Mutating a minibinder against a bacterial PH domain protein

The target is a pleckstrin homology (PH) domain-containing protein from Gammaproteobacteria.

Target sequence: MAPSSEIKFSVRYGLGEYLGIVKEHAFDTADALRELRGFKRKLSLFFLQSFATVMFLYKSARVGQCDFTINSESVTRQSKSATGSVSWSKVKIIHSYNLGYLIELESGAMPIPYRVLSDIQRDHFLKSSQEI

Starting binder sequence: EEEEDEEEEEEDEEGDVAELLEAAIELLETFIELLDIIARVFNDEGDGGLKEMVEKLKEFFEEMLEFAKEILKELKEEQ

Predicted starting complex, target first:
Amino acid sequence: MAPSSEIKFSVRYGLGEYLGIVKEHAFDTADALRELRGFKRKLSLFFLQSFATVMFLYKSARVGQCDFTINSESVTRQSKSATGSVSWSKVKIIHSYNLGYLIELESGAMPIPYRVLSDIQRDHFLKSSQEI
Amino acid sequence: EEEEDEEEEEEDEEGDVAELLEAAIELLETFIELLDIIARVFNDEGDGGLKEMVEKLKEFFEEMLEFAKEILKELKEEQ
């Protein structure tokens, strides 16, 4: 049995980086948003940012700091409220956005800001995710 | 000094309402997509309360969307 290679890091999400990732993801995946122009687009972005801010405040109060453990088999996230582990086989896509990765699952997602990863850890993350 | 000559045209009252409804439909469709995106990004652990709140808000927007589409259909012709 060979020792497993793991990377570990911690994240305390900031509102601005969370909203930035959500905004990029919305433009990446919502055709309706991309096709809007002018005031309709501004109003839709205002809706997005306002509702995401409320959700962030609700979730941030419950979750706090998240500790990640990533190896070749799974991604594990631990917070003061819960621990969850997700096999790489259940990850649908990993998006590379300006402020971080977004690991997209069937019914959820896990943002990982680049600021918490060293260059070496980022390379290991990309290698571990290559099977997708 | 006014640069713009006004162009007095009879406004088609039904056309103006139809344009407004079409804009509202576009916005509602967009809001529904954005709600799905927000729910996915924030609901990575199966939080039942969060999921239920988003689903109810989507249902509300979907009812409004359907109502707007029915009115638009009646305005464009009818019966």

All structures and binding effects here are computed predictions, not experimental findings.

Our first step gives the binder leucine in place of Phe31, aspartate in place of Glu33, leucine in place of Ile38 and tyrosine in place of Glu45. Its predicted interaction with the target suffers. Leu38 and Tyr45 add contacts, but the shorter Asp33 loses a hydrogen bond to the backbone of target Ala32, and binder positions 34 and 35 slip off target Phe47. Those losses may outweigh the gains. The starting design stays as the reference, our best so far.

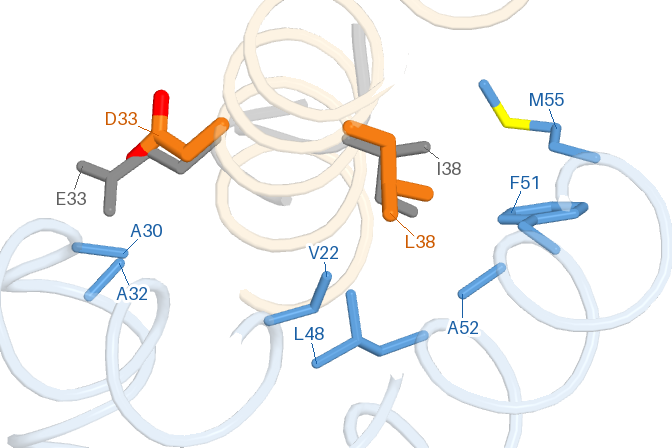
Leu38 and Asp33 near target Leu48, Phe51 and Ala32, with old side chains gray, new ones orange and target residues blue. The close-ups each come from a single predicted structure, whose polar contacts are dashed; a bond that most other predictions lack is treated as absent in the text.

Next we try leucine in place of Glu33 and asparagine in place of Leu34. This mutant should bind far less avidly than the reference. No reliable complex emerges, so we reason from the old contacts. Leu34 rests on target Ser44, Phe47 and Leu48, a largely oily patch where an amide would probably find few partners.

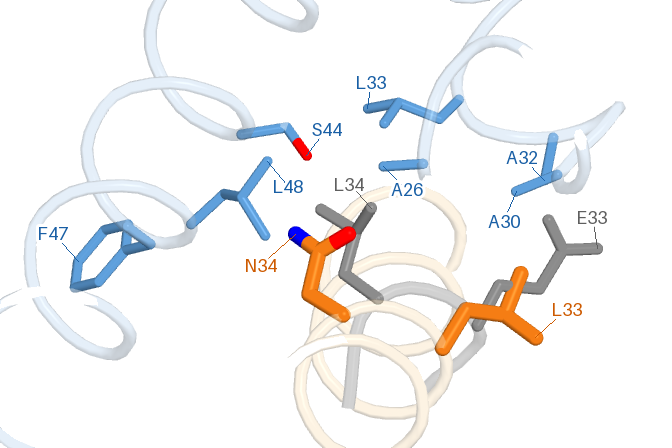
Asn34 and Leu33 with target Ala32, Phe47 and Leu48.

Now consider tyrosine in place of Leu27 and lysine in place of Ile38. Predicted binding worsens sharply, and the binder's placement becomes uncertain. Ile38 lies against target Leu48, Phe51 and Met55, where burying a charge is likely costly. Tyrosine may also crowd target Lys40 and Leu43.

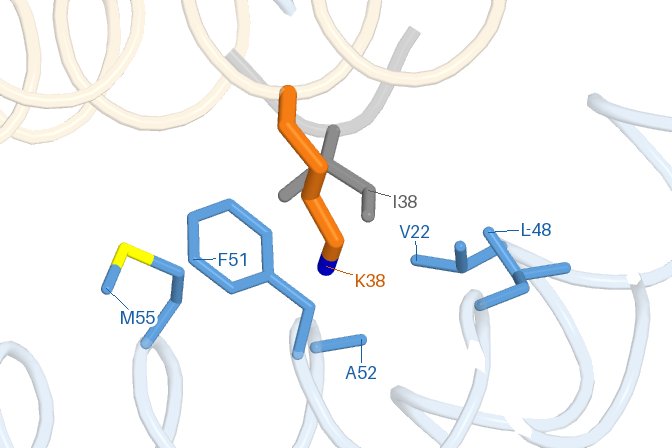
Lys38, overlaid on the reference pose, with target Leu48, Phe51 and Met55.

With glutamate in place of Ile37 and glutamine in place of Arg40, there is reason to expect much weaker binding. The model finds no convincing arrangement. Ile37 covers target Ala26 and Ala30, whose methyl groups offer a carboxylate nothing, and glutamine cannot keep arginine's salt bridge to target Glu104.

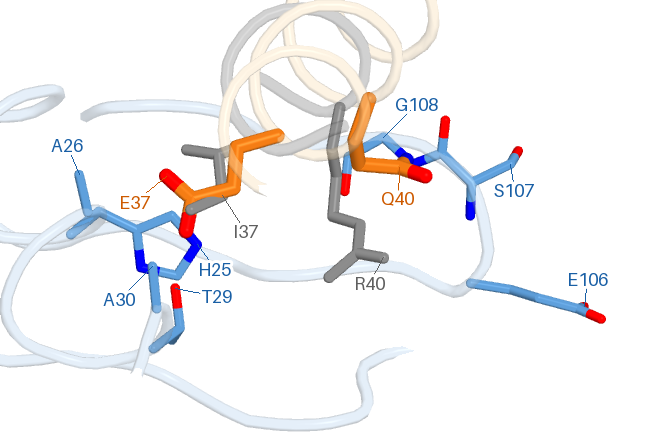
Gln40 and Glu37, overlaid on the reference pose, with target Ala26, Ala30 and Gly108.

The next form has leucine in place of Phe31, phenylalanine in place of Leu35, alanine in place of Leu50 and isoleucine in place of Val54. It is predicted to grip far less tightly, with no dependable docking. The original residues cover target Phe47, Phe51 and Met55. All replacements are hydrophobic, which suggests that shape matters here too.

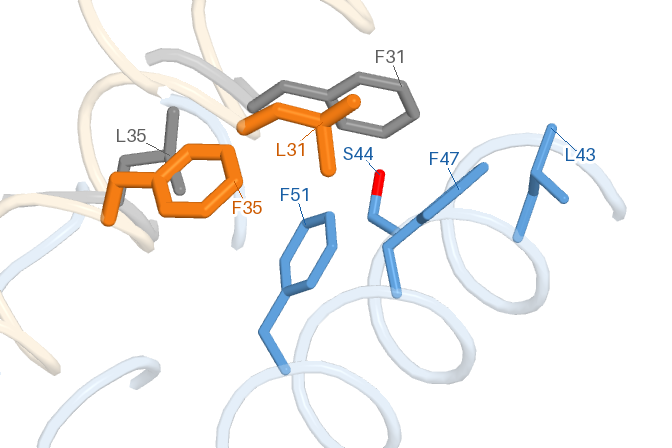
Leu31 and Phe35 with target Phe47 and Phe51.

Given proline in place of Leu34, leucine in place of Arg40 and methionine in place of Phe42, affinity will probably fall steeply. The binding geometry is unresolved. Proline tends to disrupt a helix, here the binder's main contact helix, and methionine removes a ring nestled among target Tyr18, Ala52, Met55 and Phe56.

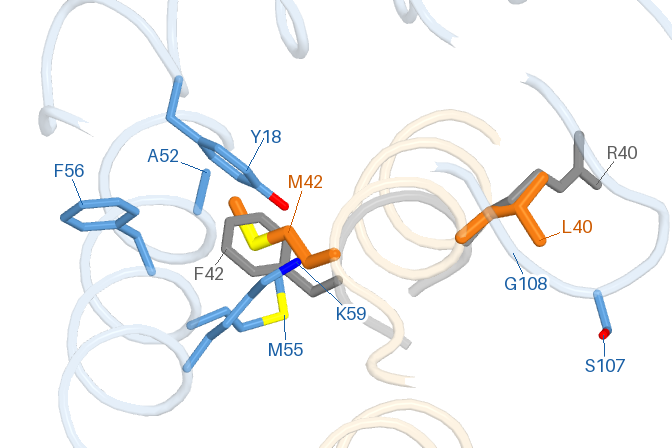
Met42 and Leu40 with target Tyr18, Phe56 and Gly108.

We move to tyrosine in place of Arg40 and aspartate in place of Glu45. The modelled interaction is essentially unaffected. Tyrosine trades the salt bridge for a hydrogen bond to target Glu104, lies along target residues 107 to 109, and preserves the backbone hydrogen bond with target Ala109. A positive charge seems dispensable here. We keep the reference.

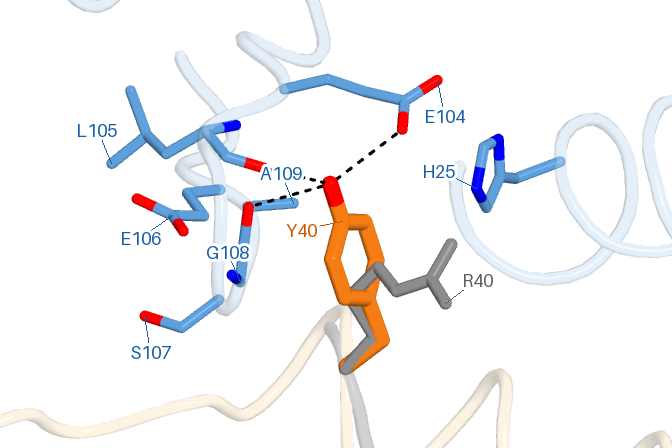
Tyr40 with target Glu104, Ser107, Gly108 and Ala109.

This step brings tyrosine in place of Leu27, asparagine in place of Phe42, tryptophan in place of Asp44 and glutamine in place of Glu45. The mutant should bind much less avidly, and it cannot be placed reliably. Phe42's hydrophobic packing and Asp44's salt bridges to target Lys59 and Arg77 are plausible casualties.

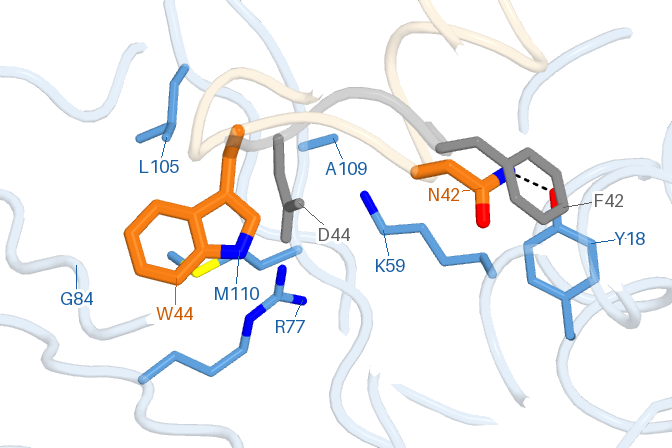
Trp44 and Asn42 with target Tyr18, Lys59 and Arg77.

Take glutamate in place of Arg40, leucine in place of Phe42, proline in place of Glu45 and valine in place of Phe61. Computed binding worsens. Glu40 hydrogen-bonds to target His25 but sits near target Glu104, a likely repulsion. Leu42 keeps much of the ring's packing but misses target Ala52, and Val61 no longer reaches target Phe47.

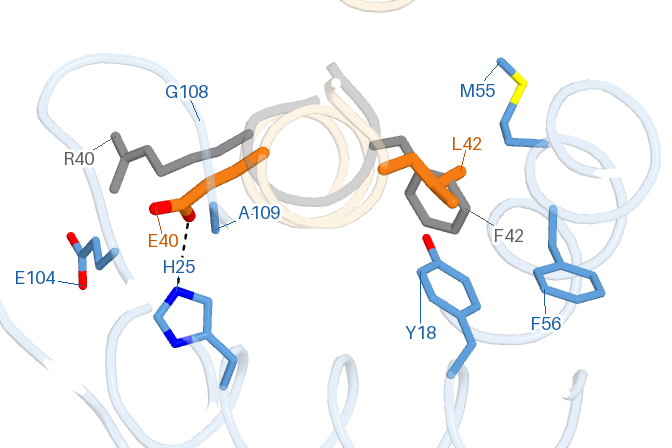
Glu40 and Leu42 with target His25, Glu104, Tyr18 and Phe56.

With phenylalanine in place of Leu27, asparagine in place of Arg40 and alanine in place of Val54, we expect far weaker binding. No trustworthy complex appears. A ring may fit poorly against target Lys40 and Leu43, while alanine offers target Phe51 less surface, but we cannot separate the three mutations.

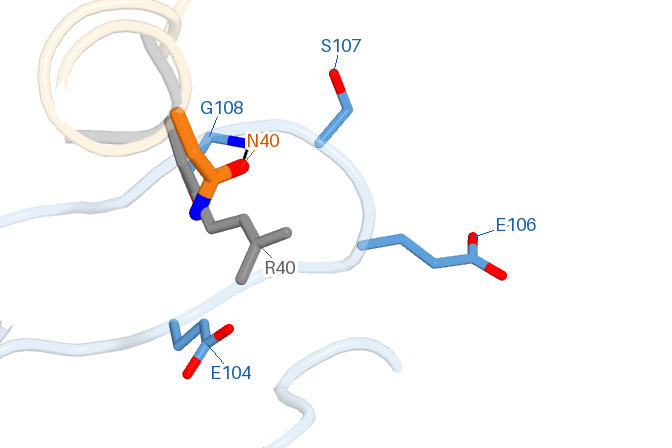
Asn40 with target Glu104, Ser107 and Gly108.

Another form carries glutamine in place of Leu27, lysine in place of Leu35 and valine in place of Ile37. Its predicted grip is looser. Gln27 still touches target Leu43 and hydrogen-bonds to the backbone of target Lys40. However, Lys35 loses target Phe47, and Val37 shifts off target Ala30. Thinner hydrophobic coverage is a reasonable explanation.

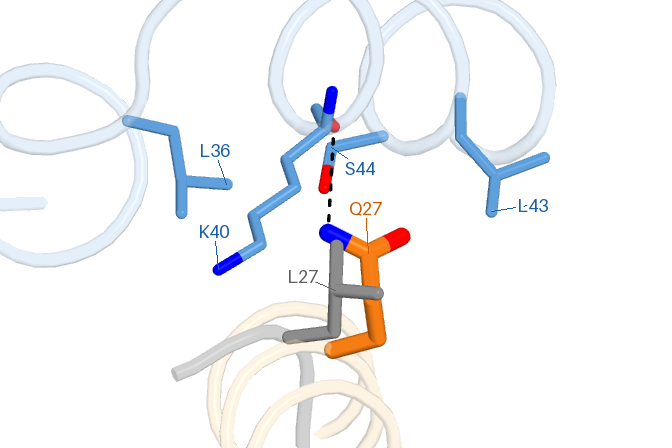
Gln27 with target Lys40 and Leu43.

Given glutamine in place of Glu33 and isoleucine in place of Val54, affinity will probably increase. Gln33 keeps the hydrogen bond to the backbone of target Ala32 and adds one to that of target Asp31. An amide can donate as well as accept, and shedding a negative charge beside an aspartate may help. Ile54 maintains contact with target Phe51. Both mutations enter the new reference.

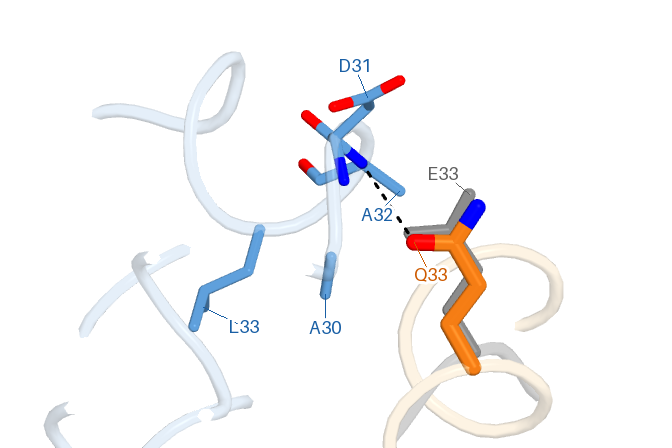
Gln33 with target Ala30, Asp31 and Ala32.

Now we introduce tyrosine in place of Glu29, leucine in place of Gln33, lysine in place of Arg40 and leucine in place of Lys51. The predicted interaction is about the same. Leu33 forfeits the backbone hydrogen bonds, but Tyr29 settles on target Ala32, and Lys40 keeps the salt bridge to target Glu104 while bonding to nearby backbone. Leu51 makes no lasting target contact. The changes may cancel, and the reference stands.

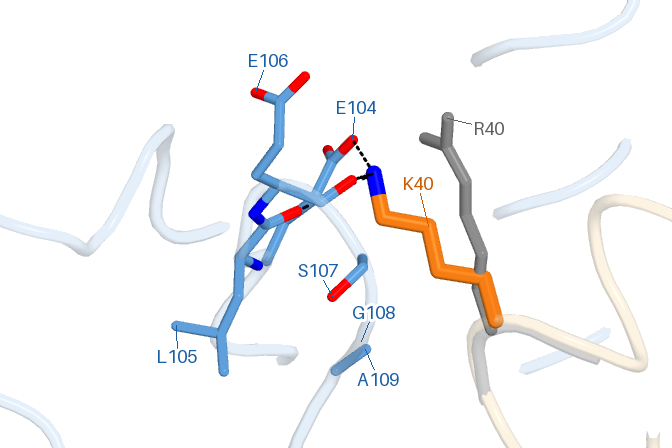
Binder Lys40 with target Glu104, Leu105 and Glu106.

Next come valine in place of Arg40, histidine in place of Asn43, threonine in place of Gly49 and isoleucine in place of Leu50. This mutant should bind more avidly than the reference. Valine gives up the salt bridge but removes a positive charge near target Lys92, and the backbone bond to target Ala109 survives. His43, in the binder's loop, adds packing against target Ser107 and Gly108, while Ile50 keeps leucine's partners. The loop's closer fit may be the benefit. All four mutations carry forward.

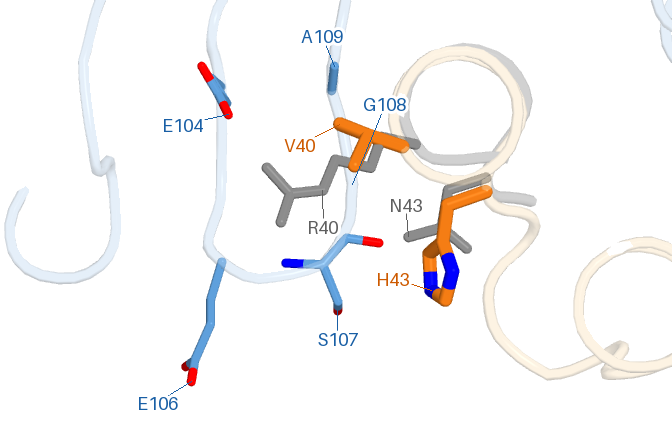
Val40 and His43 with target Ser107, Gly108 and Ala109.

Consider arginine in place of Phe42 and histidine in place of Leu57. Predicted binding worsens greatly. His57 still meets target Phe51, but Arg42 abandons the pocket of target Tyr18, Ala52, Met55 and Phe56, and the binder's His43 loses its hold on target Ser107 and Gly108. The emptied pocket is the likelier cause.

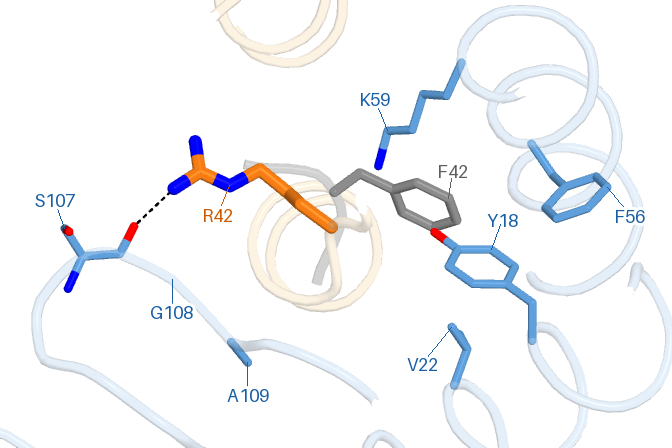
Arg42 with target Tyr18, Phe56 and Ala109.

With threonine in place of Glu26, tyrosine in place of Leu34 and lysine in place of Glu45, there is reason to expect much weaker binding. The model settles on no clear complex. Threonine cannot keep the salt bridge to target Lys40, and tyrosine may be too bulky for leucine's seat.

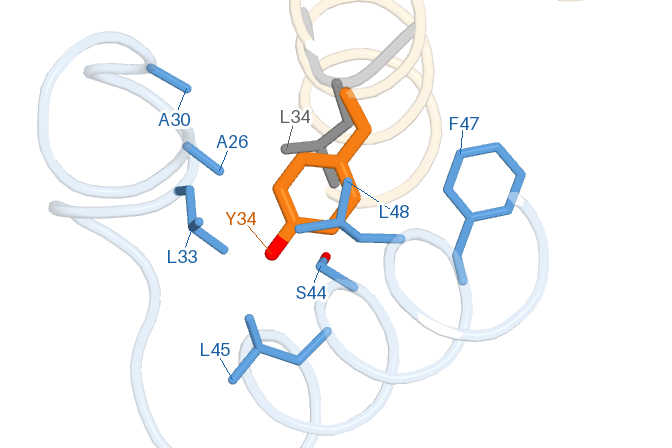
Tyr34, overlaid on the reference pose, with target Ser44, Phe47 and Leu48.

Here we have aspartate in place of Thr30, glutamine in place of Leu34, leucine in place of Phe42 and serine in place of Phe61. This form is predicted to grip far less tightly, and its position is uncertain. Three mutations put polar groups against mostly nonpolar surfaces, including target Leu33, Leu36 and Phe47, which probably costs packing along the interface.

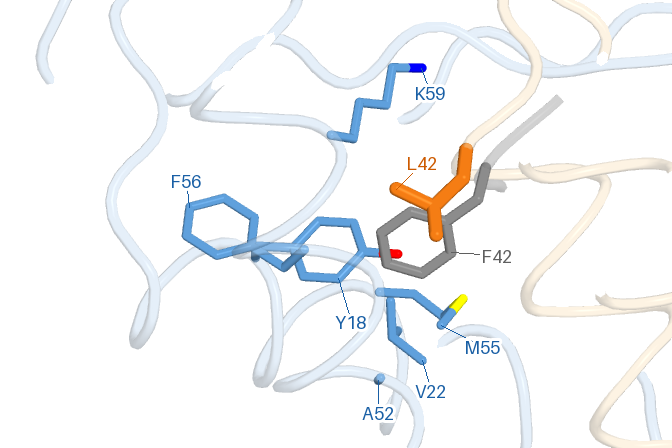
Leu42 with target Tyr18, Met55 and Phe56.

Given leucine in place of Ile38, phenylalanine in place of Met53 and asparagine in place of Leu57, affinity will probably increase. Leu38 leaves target Phe51 and reaches target Ala52 and Met55. Phe53, on the binder's second helix, spans target Phe51 and Met55, and Asn57 still touches that phenylalanine. The packing may be better shared, though Leu38 also appeared in our weaker first variant, so context matters. This becomes the reference.

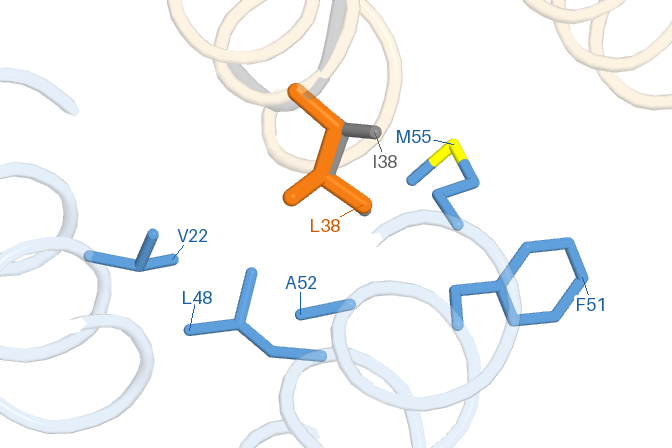
Leu38 with target Leu48, Ala52 and Met55.

We then try serine in place of Leu34 and isoleucine in place of Val41. The predicted interaction suffers badly. Ile41 gains contacts with target Val22, His25 and Leu102, but Ser34 loses target Ser44 and Phe47 and only grazes target Leu48. Extra packing elsewhere apparently cannot make up for that gap.

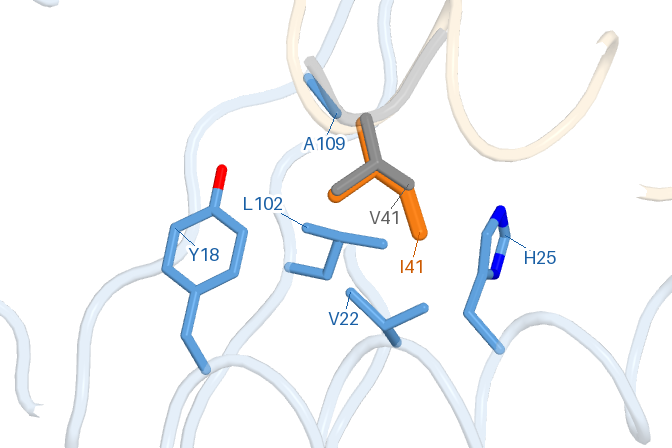
Ile41 with target Tyr18, Val22, His25 and Leu102.

The best design is therefore the reference that gained Leu38, Phe53 and Asn57. It is predicted to bind far better than the start, with a confidently modelled interface.

Final binder sequence: EEEEDEEEEEEDEEGDVAELLEAAIELLETFIQLLDILAVVFHDEGDGTIKEFIEKNKEFFEEMLEFAKEILKELKEEQ

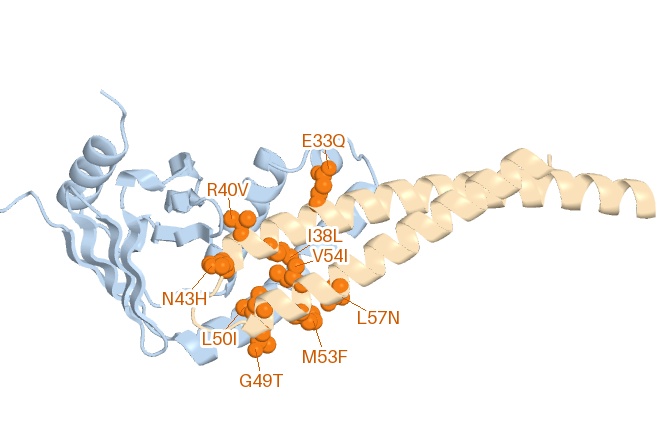
The final complex, with the target pale blue, the binder pale orange and side chains that differ from the start as orange spheres.

So what does this target want? The predictions favor well-fitted hydrophobic side chains along its Phe47, Leu48, Phe51 and Met55, supplied by the binder's Phe31, Leu34, Leu35, Leu38, Ile50, Phe53, Ile54 and Phe61. They also favor Leu27 against target Leu43, Ile37 over the target's alanines, and Phe42 in the pocket beside target Tyr18. Every variant replacing Leu34 or Phe42 fares worse, although always with other mutations present.

Around that core, the predictions favor the binder's Glu26 and Asp44 facing positive charges, and Gln33 and His43 bonding to target backbone. Binder position 40 accepts varied side chains, including valine, with its backbone paired to target Ala109. The changes they disfavor are charges in the hydrophobic core, rings at binder position 27, and polar, bulky or helix-breaking residues at binder position 34.